Scientist: The target is a DUF1573 domain-containing protein from Thermonema, with this sequence: MYKKAFFLFFTLLAGVMFAQAQSEKVESALKFEKTEHNFGEIPQNVPAVHEFKFENKGKRPIQITDVKTSCGCTTPFYTKEPVAPKKSGVVKVSYNAAQMGAFTKTITVTTSEGATIYLTIRGTVVANKQ
The starting nanobody, numbered sequentially along its chain, is this: QVQLVESGGGLVQAGGSLRLACIASGRTTSILVTAWFRQAPGKEREFVAAINFFFEKIYYGESVKGRFTISRDNAKNTVYLQMNRLKPEDTAVYFCAATGNPNPNVRRPSSYPFWGQGTQVTVSS

Predicted complex (target, then binder):
């Protein structure tokens, strides 16, 4: 009785359960034509739209898994389907231009590779001319 | 400044077809959603259809689903409403409306700051 339980106790020490922490940053094979866009001067409360285009320069299909913006003033949209090698997709953004003055906003793109890509929009919101 | 002009209205017999156009001018690059509404005399404005260019989505009112088709011609800044199998109850003034909000409540008139003046559609039996 106790001896059979003791054998089961030793099998728990197989040591195969220790996972190493992932410390390595993953570079994306999604290559954006440009990662920054400057709207220049834009009128207040007139939404400004930009499309960040990319190509899959890798050898496997890659999917964008999430896109986050730094504030609710920026609305994203992106290619949902996996993008095959040598094919292209987009990350579109609309900035509502509600707050006057200079702005810089970051868009964070996460891929099925486990990679993160940062995109930036900037500009200056000016008074809406009649 | 955005201006919207509707065209293509008229008189048609029941079962017939009409194609409405909503032509945008001015600061048209700020338009992200275009919708059609209609209003019969003594009734409230009813949602007909919308096309969201930013999210690439199309919406229809329940009473027109399967009979009406909304589409866009980007080169001409024009949104069309193809109306097939028209019924007398489709008789109304048809308005196009537009917004620069990429994520509006498309079915609510209050979501749209820009409106055309309307075009009459009359369906006789």
């Amino acid at each position: 009785m106790y001896k059979k339980a003791f054998f089961l106790f030793f099998t728990l020490l197989a040591g195969v359960m220790f996972a190493q922490a992932q410390s390595e940053k993953v570079e994306s094979a999604l290559k954006f034509e440009k990662t920054e866009h400057n709207f220049g001067e834009i009128p207040q409360n007139v939404p400004a739209v930009h499309e960040f285009k990319f190509e899959n320069k890798g050898k496997r299909p890659i999917q964008i898994t999430d896109v986050k913006t730094s504030c609710g003033c920026t609305t994203p949209f992106y290619t949902k389907e996996p993008v095959a090698p040598k094919k292209s997709g987009v990350v579109k953004v609309s900035y509502n231009a509600a707050q006057m003055g200079a702005f810089t906003k970051t868009i964070t793109v996460t891929t099925s590779e486990g990679a993160t890509i940062y995109l930036t929009i900037r500009g200056t919101v000016v008074a809406n001319k009649q | 400044q955005v201006q919207l002009v509707e065209s293509g209205g008229g008189l048609v017999q029941a079962g017939g077809s009409l194609r409405l156009a909503c032509i945008a001018s001015g600061r048209t690059t700020s338009i992200l959603v275009t919708a059609w509404f209609r209003q019969a005399p003594g009734k409230e404005r009813e949602f007909v259809a919308a096309i969201n260019f930013f999210f690439e989505k199309i919406y229809y009112g329940e009473s027109v689903k399967g009979r009406f088709t909304i589409s866009r011609d980007n080169a001409k800044n024009t949104v069309y409403l193809q109306m097939n199998r028209l019924k007398p109850e489709d008789t109304a003034v048809y308005f196009c409306a537009a917004t620069g909000n990429p994520n509006p409540n498309v079915r609510r008139p209050s979501s749209y700051p820009f409106w055309g003046q309307g075009t009459q559609v009359t369906v006789s039996s």
Every structure and effect discussed here is computed from modelled interfaces; none is measured. The first step makes two replacements in CDR2, F54W and E56W. How does the pair do?

Colleague: It is predicted to be damaging, so the start remains the baseline. There, F54 packs against the target's V49, T75, P76, F77, K92, V93 and S94, and its backbone hydrogen-bonds to K92. E56 packs on F77 and forms a salt bridge with K92. With both tryptophans, the model finds no reliable placement at this site. E56W removes the negative charge that pairs with K92, and the bulkier W54 may fit poorly where F54 is so closely surrounded.

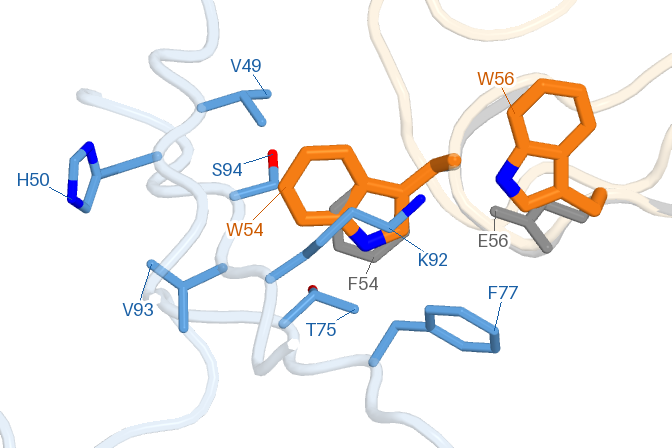
Close-up of F54W and E56W laid onto the earlier design's pose, with the old side chains in gray, the new ones in orange and the target's V49, H50, T75, F77, K92, V93 and S94 in blue. Dashes in these pictures mark polar contacts in a single prediction; the text counts only contacts that most of the models share.

Scientist: The next step pairs L32Y in CDR1 with E56S in CDR2. What happens on the same baseline?

Colleague: A predicted loss, and the baseline stands. L32 starts out packed on the target's V49, while E56 holds its salt bridge to K92 and its contact with F77. Neither new side chain has a dependable modelled position. Serine is too short and uncharged to replace the glutamate's ionic contact, which probably contributes, though the step can't separate that from the effect of Y32.

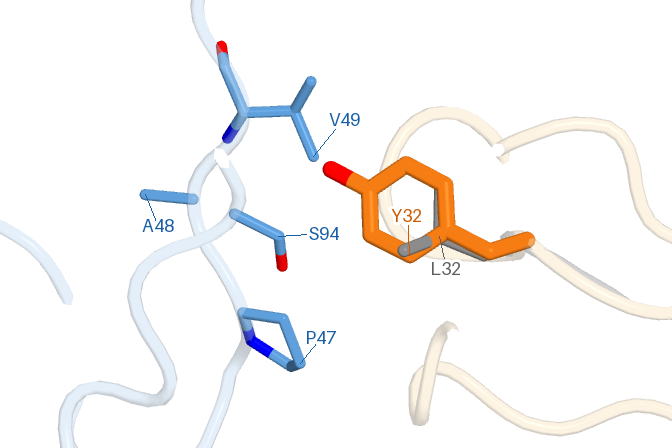
Close-up of L32Y laid onto the earlier design's pose, near the target's P47, A48, V49 and S94.

Scientist: Now F54M and E56R, both in CDR2. One keeps a nonpolar side chain; the other reverses a charge.

Colleague: The pair scores below the baseline, which is kept. F54's broad contact, from V49 across to S94, and E56's salt bridge with K92 are no longer confidently modelled. R56 would put a positive charge near the target's positive K92, so repulsion is a likely part of the problem. Whether M54 is harmful by itself remains open.

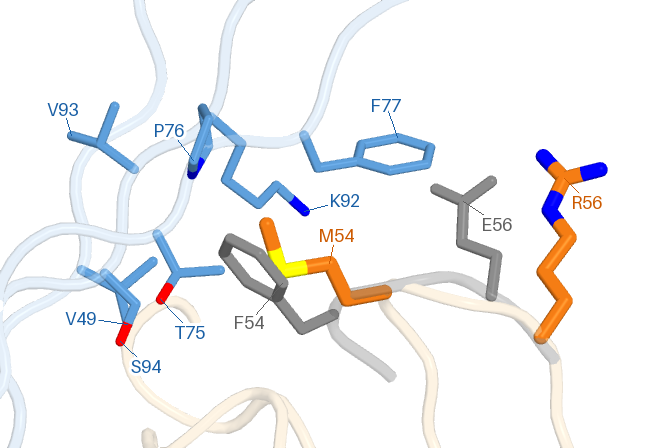
Close-up of F54M and E56R, with the target's V49, T75, P76, F77, K92, V93 and S94.

Scientist: Next come S30A in CDR1 and P104A in CDR3. What do these two small side chains do?

Colleague: Predicted affinity rises by a large margin, and this design becomes the baseline. S30 only grazes the target's V46; A30 lightly touches both V46 and P47. Position 104 has no steady target contact before or after. Elsewhere, L32 now also packs on P47, and N103 gains a hydrogen bond to T75. Losing a polar hydroxyl beside V46 and P47 may help, but the two replacements arrive together and their direct contacts are too slight to explain the size of the gain.

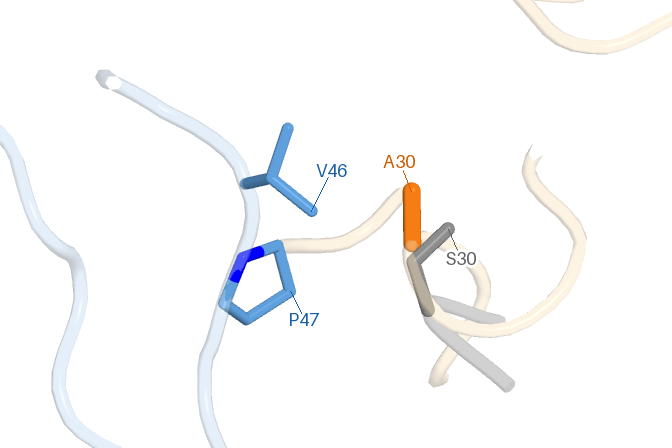
Close-up of S30A beside the target's V46 and P47.

Scientist: On that new baseline, the step is F54V with F55H, two neighbours in CDR2.

Colleague: It is expected to reduce affinity severely, so the baseline doesn't move. F54 makes the widest contact in the interface, and F55 packs on the target's T75 and F77. The variant has no trustworthy pose for either position. Valine is much smaller than phenylalanine and histidine is more polar, so the likely cost is lost nonpolar contact, with the shares unknown.

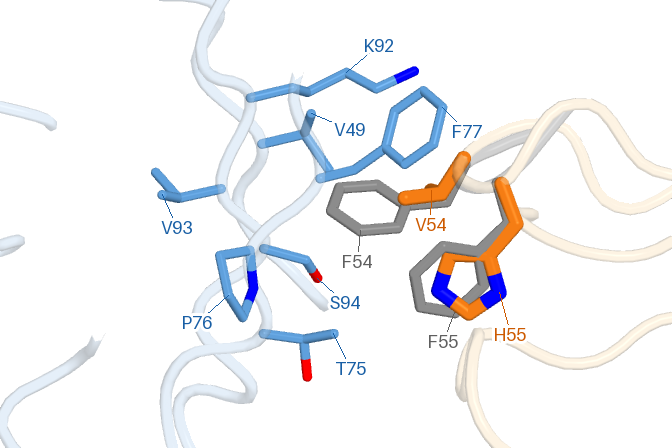
Close-up of F54V and F55H laid onto the earlier design's pose, near the target's V49, T75, P76, F77, K92, V93 and S94.

Scientist: Back to CDR1: R27I and A30I together. Does a greasier loop suit V46 and P47?

Colleague: Not in this form: the predicted loss is large, and the baseline stays. R27 packs on the target's P43 and V46 and hydrogen-bonds to N128, while A30 lightly touches V46 and P47. The model cannot place either isoleucine with confidence. Isoleucine's side chain can't make the hydrogen bond to N128, which is one plausible cause; the extra bulk at 30 may be another.

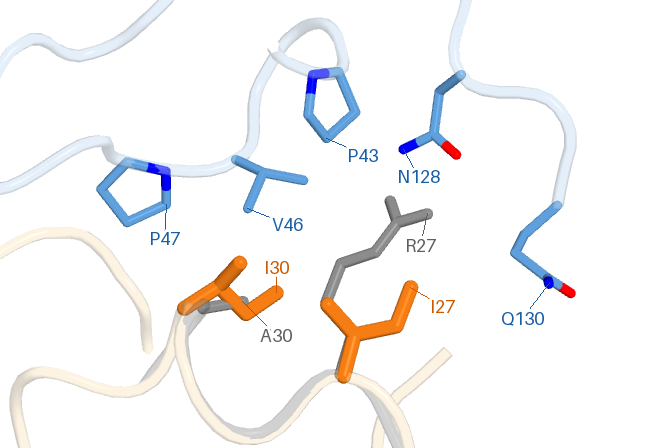
Close-up of R27I and A30I laid onto the earlier design's pose, near the target's P43, V46, P47, N128 and Q130.

Scientist: The same region again, with R27Q and T29K in CDR1, plus Y112F in CDR3.

Colleague: The trio is predicted to be advantageous, a plain gain, and is carried forward as the baseline. Q27 keeps the hydrogen bond to the target's N128 but gives up R27's packing on P43 and V46. Position 29 still only brushes P47, and position 112 has no steady target contact either way. A30 now packs on V46. Glutamine is uncharged yet still polar, which may suit N128, but the contacts don't show which replacement brings the gain.

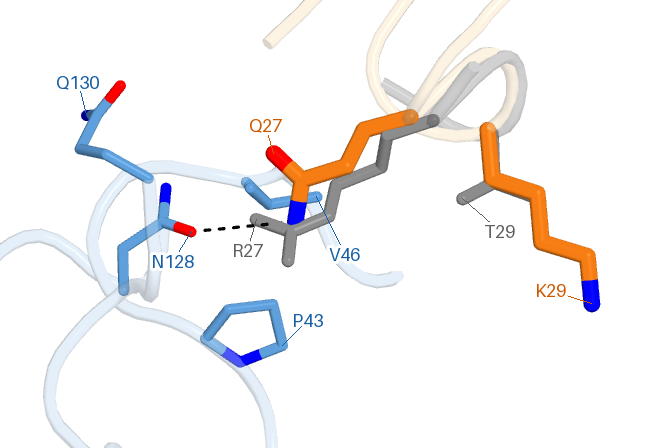
Close-up of R27Q and T29K, with the target's P43, V46, N128 and Q130.

Scientist: Now E56Q in CDR2 and G100R in CDR3, on the updated baseline.

Colleague: Predicted affinity falls sharply, and the baseline is retained. E56 has its salt bridge with the target's K92, and G100 just touches P47. Neither new residue is modelled with confidence. Glutamine is close to glutamate in size but lacks its charge, so the lost ionic pairing probably matters. R100 also adds a large charged group where there was no side chain, so the blame is shared.

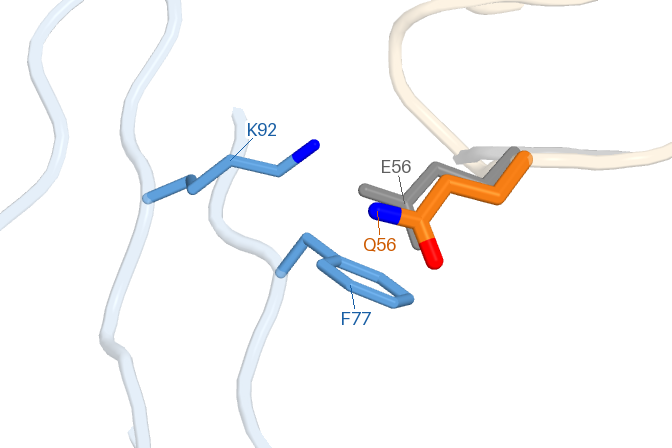
Close-up of E56Q beside the target's F77 and K92.

Scientist: F53W and F55A come next. One aromatic grows and the other nearly disappears, both in CDR2.

Colleague: This scores far below the baseline, which is unchanged. W53 makes only light contact with the target's V49 and K92, where F53 skims K92. A55 still packs on F77 but loses T75. In CDR1, A30 no longer packs on V46, nor L32 on V49. Trimming F55 to a methyl group removes nonpolar surface, a likely part of the loss that W53 doesn't make up.

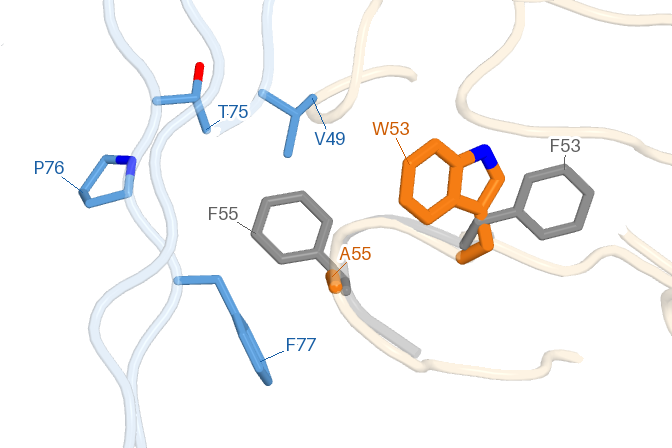
Close-up of F55A and F53W, with the target's V49, T75, P76 and F77.

Scientist: What about K29E with L32V, both in CDR1?

Colleague: A large predicted loss; the baseline holds. E29 has no steady contact, where K29 lightly touches the target's P47. V32 keeps V49 but loses P47, as expected of a shorter side chain. Q27 loses its hydrogen bond to N128 and A30 its packing on V46. There are gains too: F53's backbone hydrogen-bonds to K92, E56 packs on F77, and P102 trades T75 for S94. Those gains evidently don't compensate in the prediction.

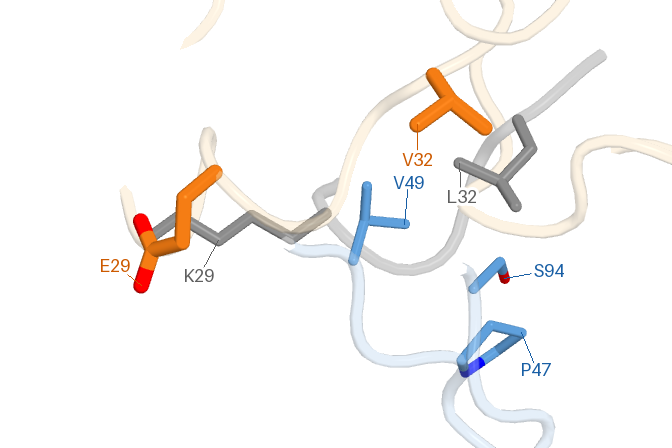
Close-up of L32V and K29E, with the target's P47, V49 and S94.

Scientist: Position 32 again: L32T, this time alongside A30L.

Colleague: The pair is predicted to be tolerated, level with the baseline, so it isn't carried forward. L30 packs on the target's V46 as A30 does. T32 only grazes V49 and loses P47. The Q27 bond to N128 disappears here too, and P102 again swaps T75 for S94, while F53's backbone bonds to K92 and E56 packs on F77. The larger nonpolar L30 may offset the weaker contact at 32, though the contacts don't prove it.

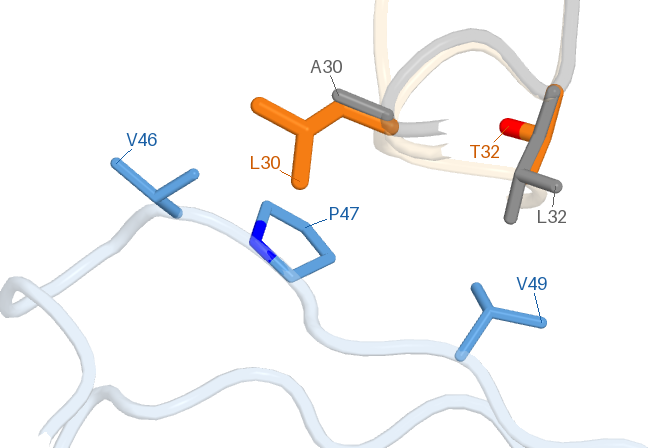
Close-up of A30L and L32T, with the old binder laid onto the new pose, near the target's V46, P47 and V49.

Scientist: Next, three CDR1 replacements at once: Q27R, K29T and A30S. That restores the starting residues at those positions.

Colleague: It is predicted to be strongly damaging, and the baseline stays put. R27 packs on the target's P43 and V46 again, but the hydrogen bond to N128 is absent. T29 has no steady contact, and S30 only touches V46 and P47 where A30 packs on V46. Serine's polarity suits those nonpolar neighbours less well, a possible factor alongside the lost bond. The three can't be ranked.

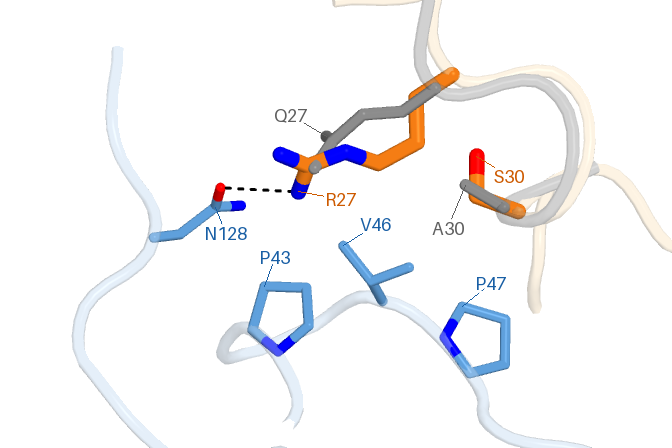
Close-up of Q27R and A30S, with the target's P43, V46, P47 and N128.

Scientist: Then F53E in CDR2 with P102V in CDR3. Does an acid belong at 53?

Colleague: The pair is expected to enhance affinity, a plain gain, and becomes the baseline. E53 touches the target's K92 as lightly as F53 does, but now with a charge opposite to the lysine's, which may help. V102 packs on T75 and S94, where P102 packs only on T75. E56 also gains packing on F77, while A30 loses its packing on V46. Neither replacement can claim the gain alone.

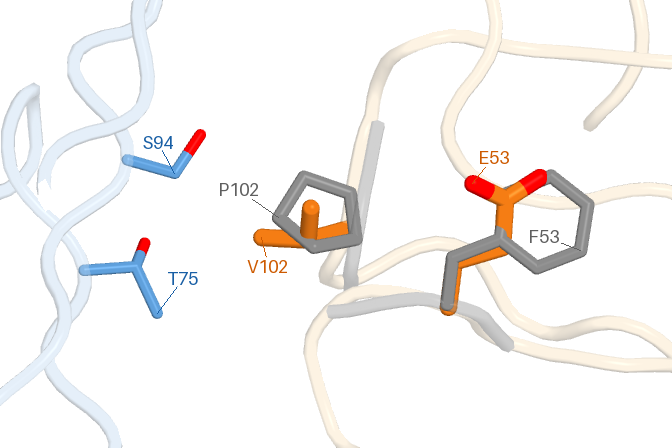
Close-up of P102V and F53E, with the target's T75 and S94.

Scientist: On this baseline, two glycines are replaced: G26R in CDR1 and G100S in CDR3.

Colleague: Predicted affinity drops by a wide margin, leaving the baseline as it is. G26 barely meets the target's Q130, and G100 barely meets P47. Neither replacement has a reliable pose. Both add a side chain where glycine has none, so crowding is possible, but such slight contacts don't really explain a loss this large.

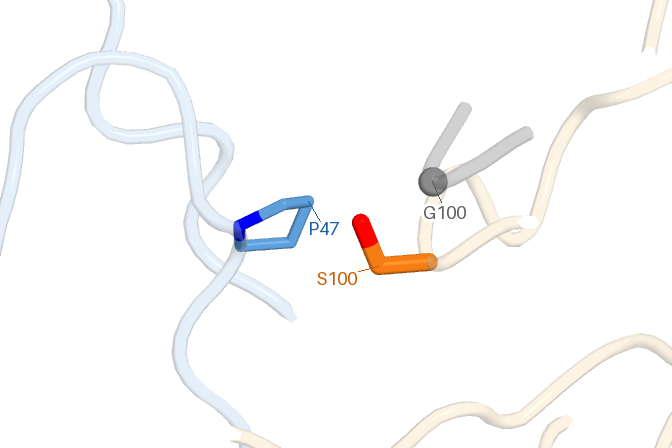
Close-up of G100S beside the target's P47.

Scientist: The same glycines change differently in G26Q and G100P, with F54R added in CDR2.

Colleague: Another large predicted loss, with no change of baseline. F54 still has its wide packing, from V49 to S94, and its backbone bond to the target's K92; none of this is confidently retained. R54 would bring a positive charge close to K92 in a largely nonpolar contact, a probable source of trouble. The glycine replacements may add to it.

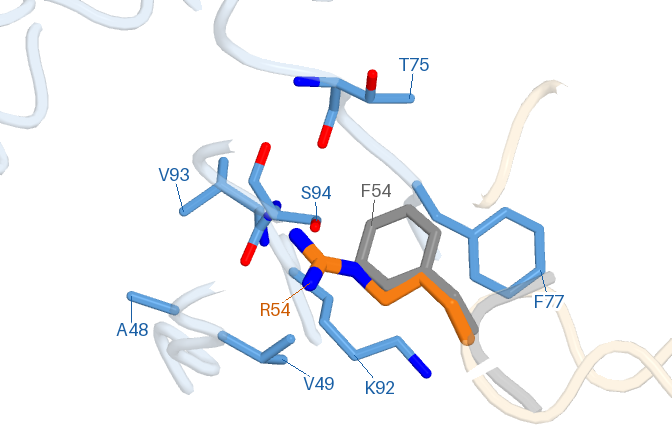
Close-up of F54R laid onto the earlier design's pose, near the target's A48, V49, T75, F77, K92, V93 and S94.

Scientist: And K29P in CDR1 with F55E in CDR2?

Colleague: It scores far below the baseline, which is kept. P29 touches the target's V46 and P47 as lightly as K29 does. E55 still packs on F77 but loses T75, and E56 loses its own packing on F77. A charged side chain is a poor substitute for an aromatic ring against F77, which probably accounts for some of the loss.

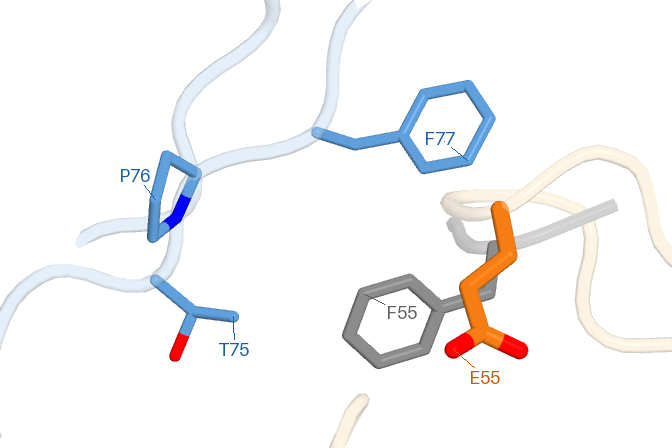
Close-up of F55E, with the target's T75, P76 and F77.

Scientist: Which design is the overall best, then?

Colleague: The one from the F53E and P102V step, predicted to be far better than the start. It carries R27Q, T29K, S30A, F53E, P102V, P104A and Y112F: QVQLVESGGGLVQAGGSLRLACIASGQTKAILVTAWFRQAPGKEREFVAAINEFFEKIYYGESVKGRFTISRDNAKNTVYLQMNRLKPEDTAVYFCAATGNVNANVRRPSSFPFWGQGTQVTVSS

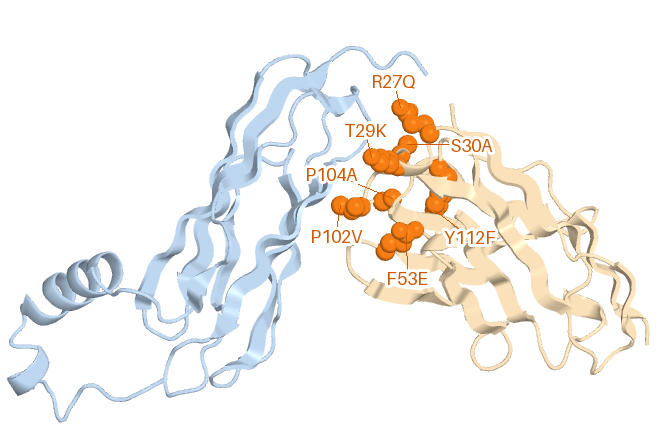
The whole final complex, with the target in pale blue, the binder in pale orange and the side chains that differ from the start as orange spheres.

Scientist: What does this target want from a binder?

Colleague: The predictions favor a CDR2 core. Position 54 wants phenylalanine, spread over V49, T75, P76, F77, K92, V93 and S94; W, M, V and R all fall in steps that lose. Position 55 also favors phenylalanine, against T75 and F77, with H, A and E all in losing steps. Position 56 favors glutamate, whose charge pairs with K92; W, S, R and Q never appear in a gain. Each of these was tested alongside other replacements, so the evidence is consistent rather than isolated.

Scientist: And around that core?

Colleague: In CDR1, glutamine at 27 is favored for its bond to N128, and a small nonpolar residue at 30 near V46 and P47. Leucine at 30 is tolerated alongside L32T, but isoleucine and serine appear in losing steps. Leucine at 32 packs on P47 and V49, though that tolerated threonine shows it isn't strictly required. In CDR3, valine at 102 reaches T75 and S94, and N103 bonds to T75. An acid at 53, near K92, looks favorable but unproven by itself. What to avoid is positive charge near K92, polar or shortened side chains in place of F54 and F55, and, more tentatively, any side chain at G26 or G100.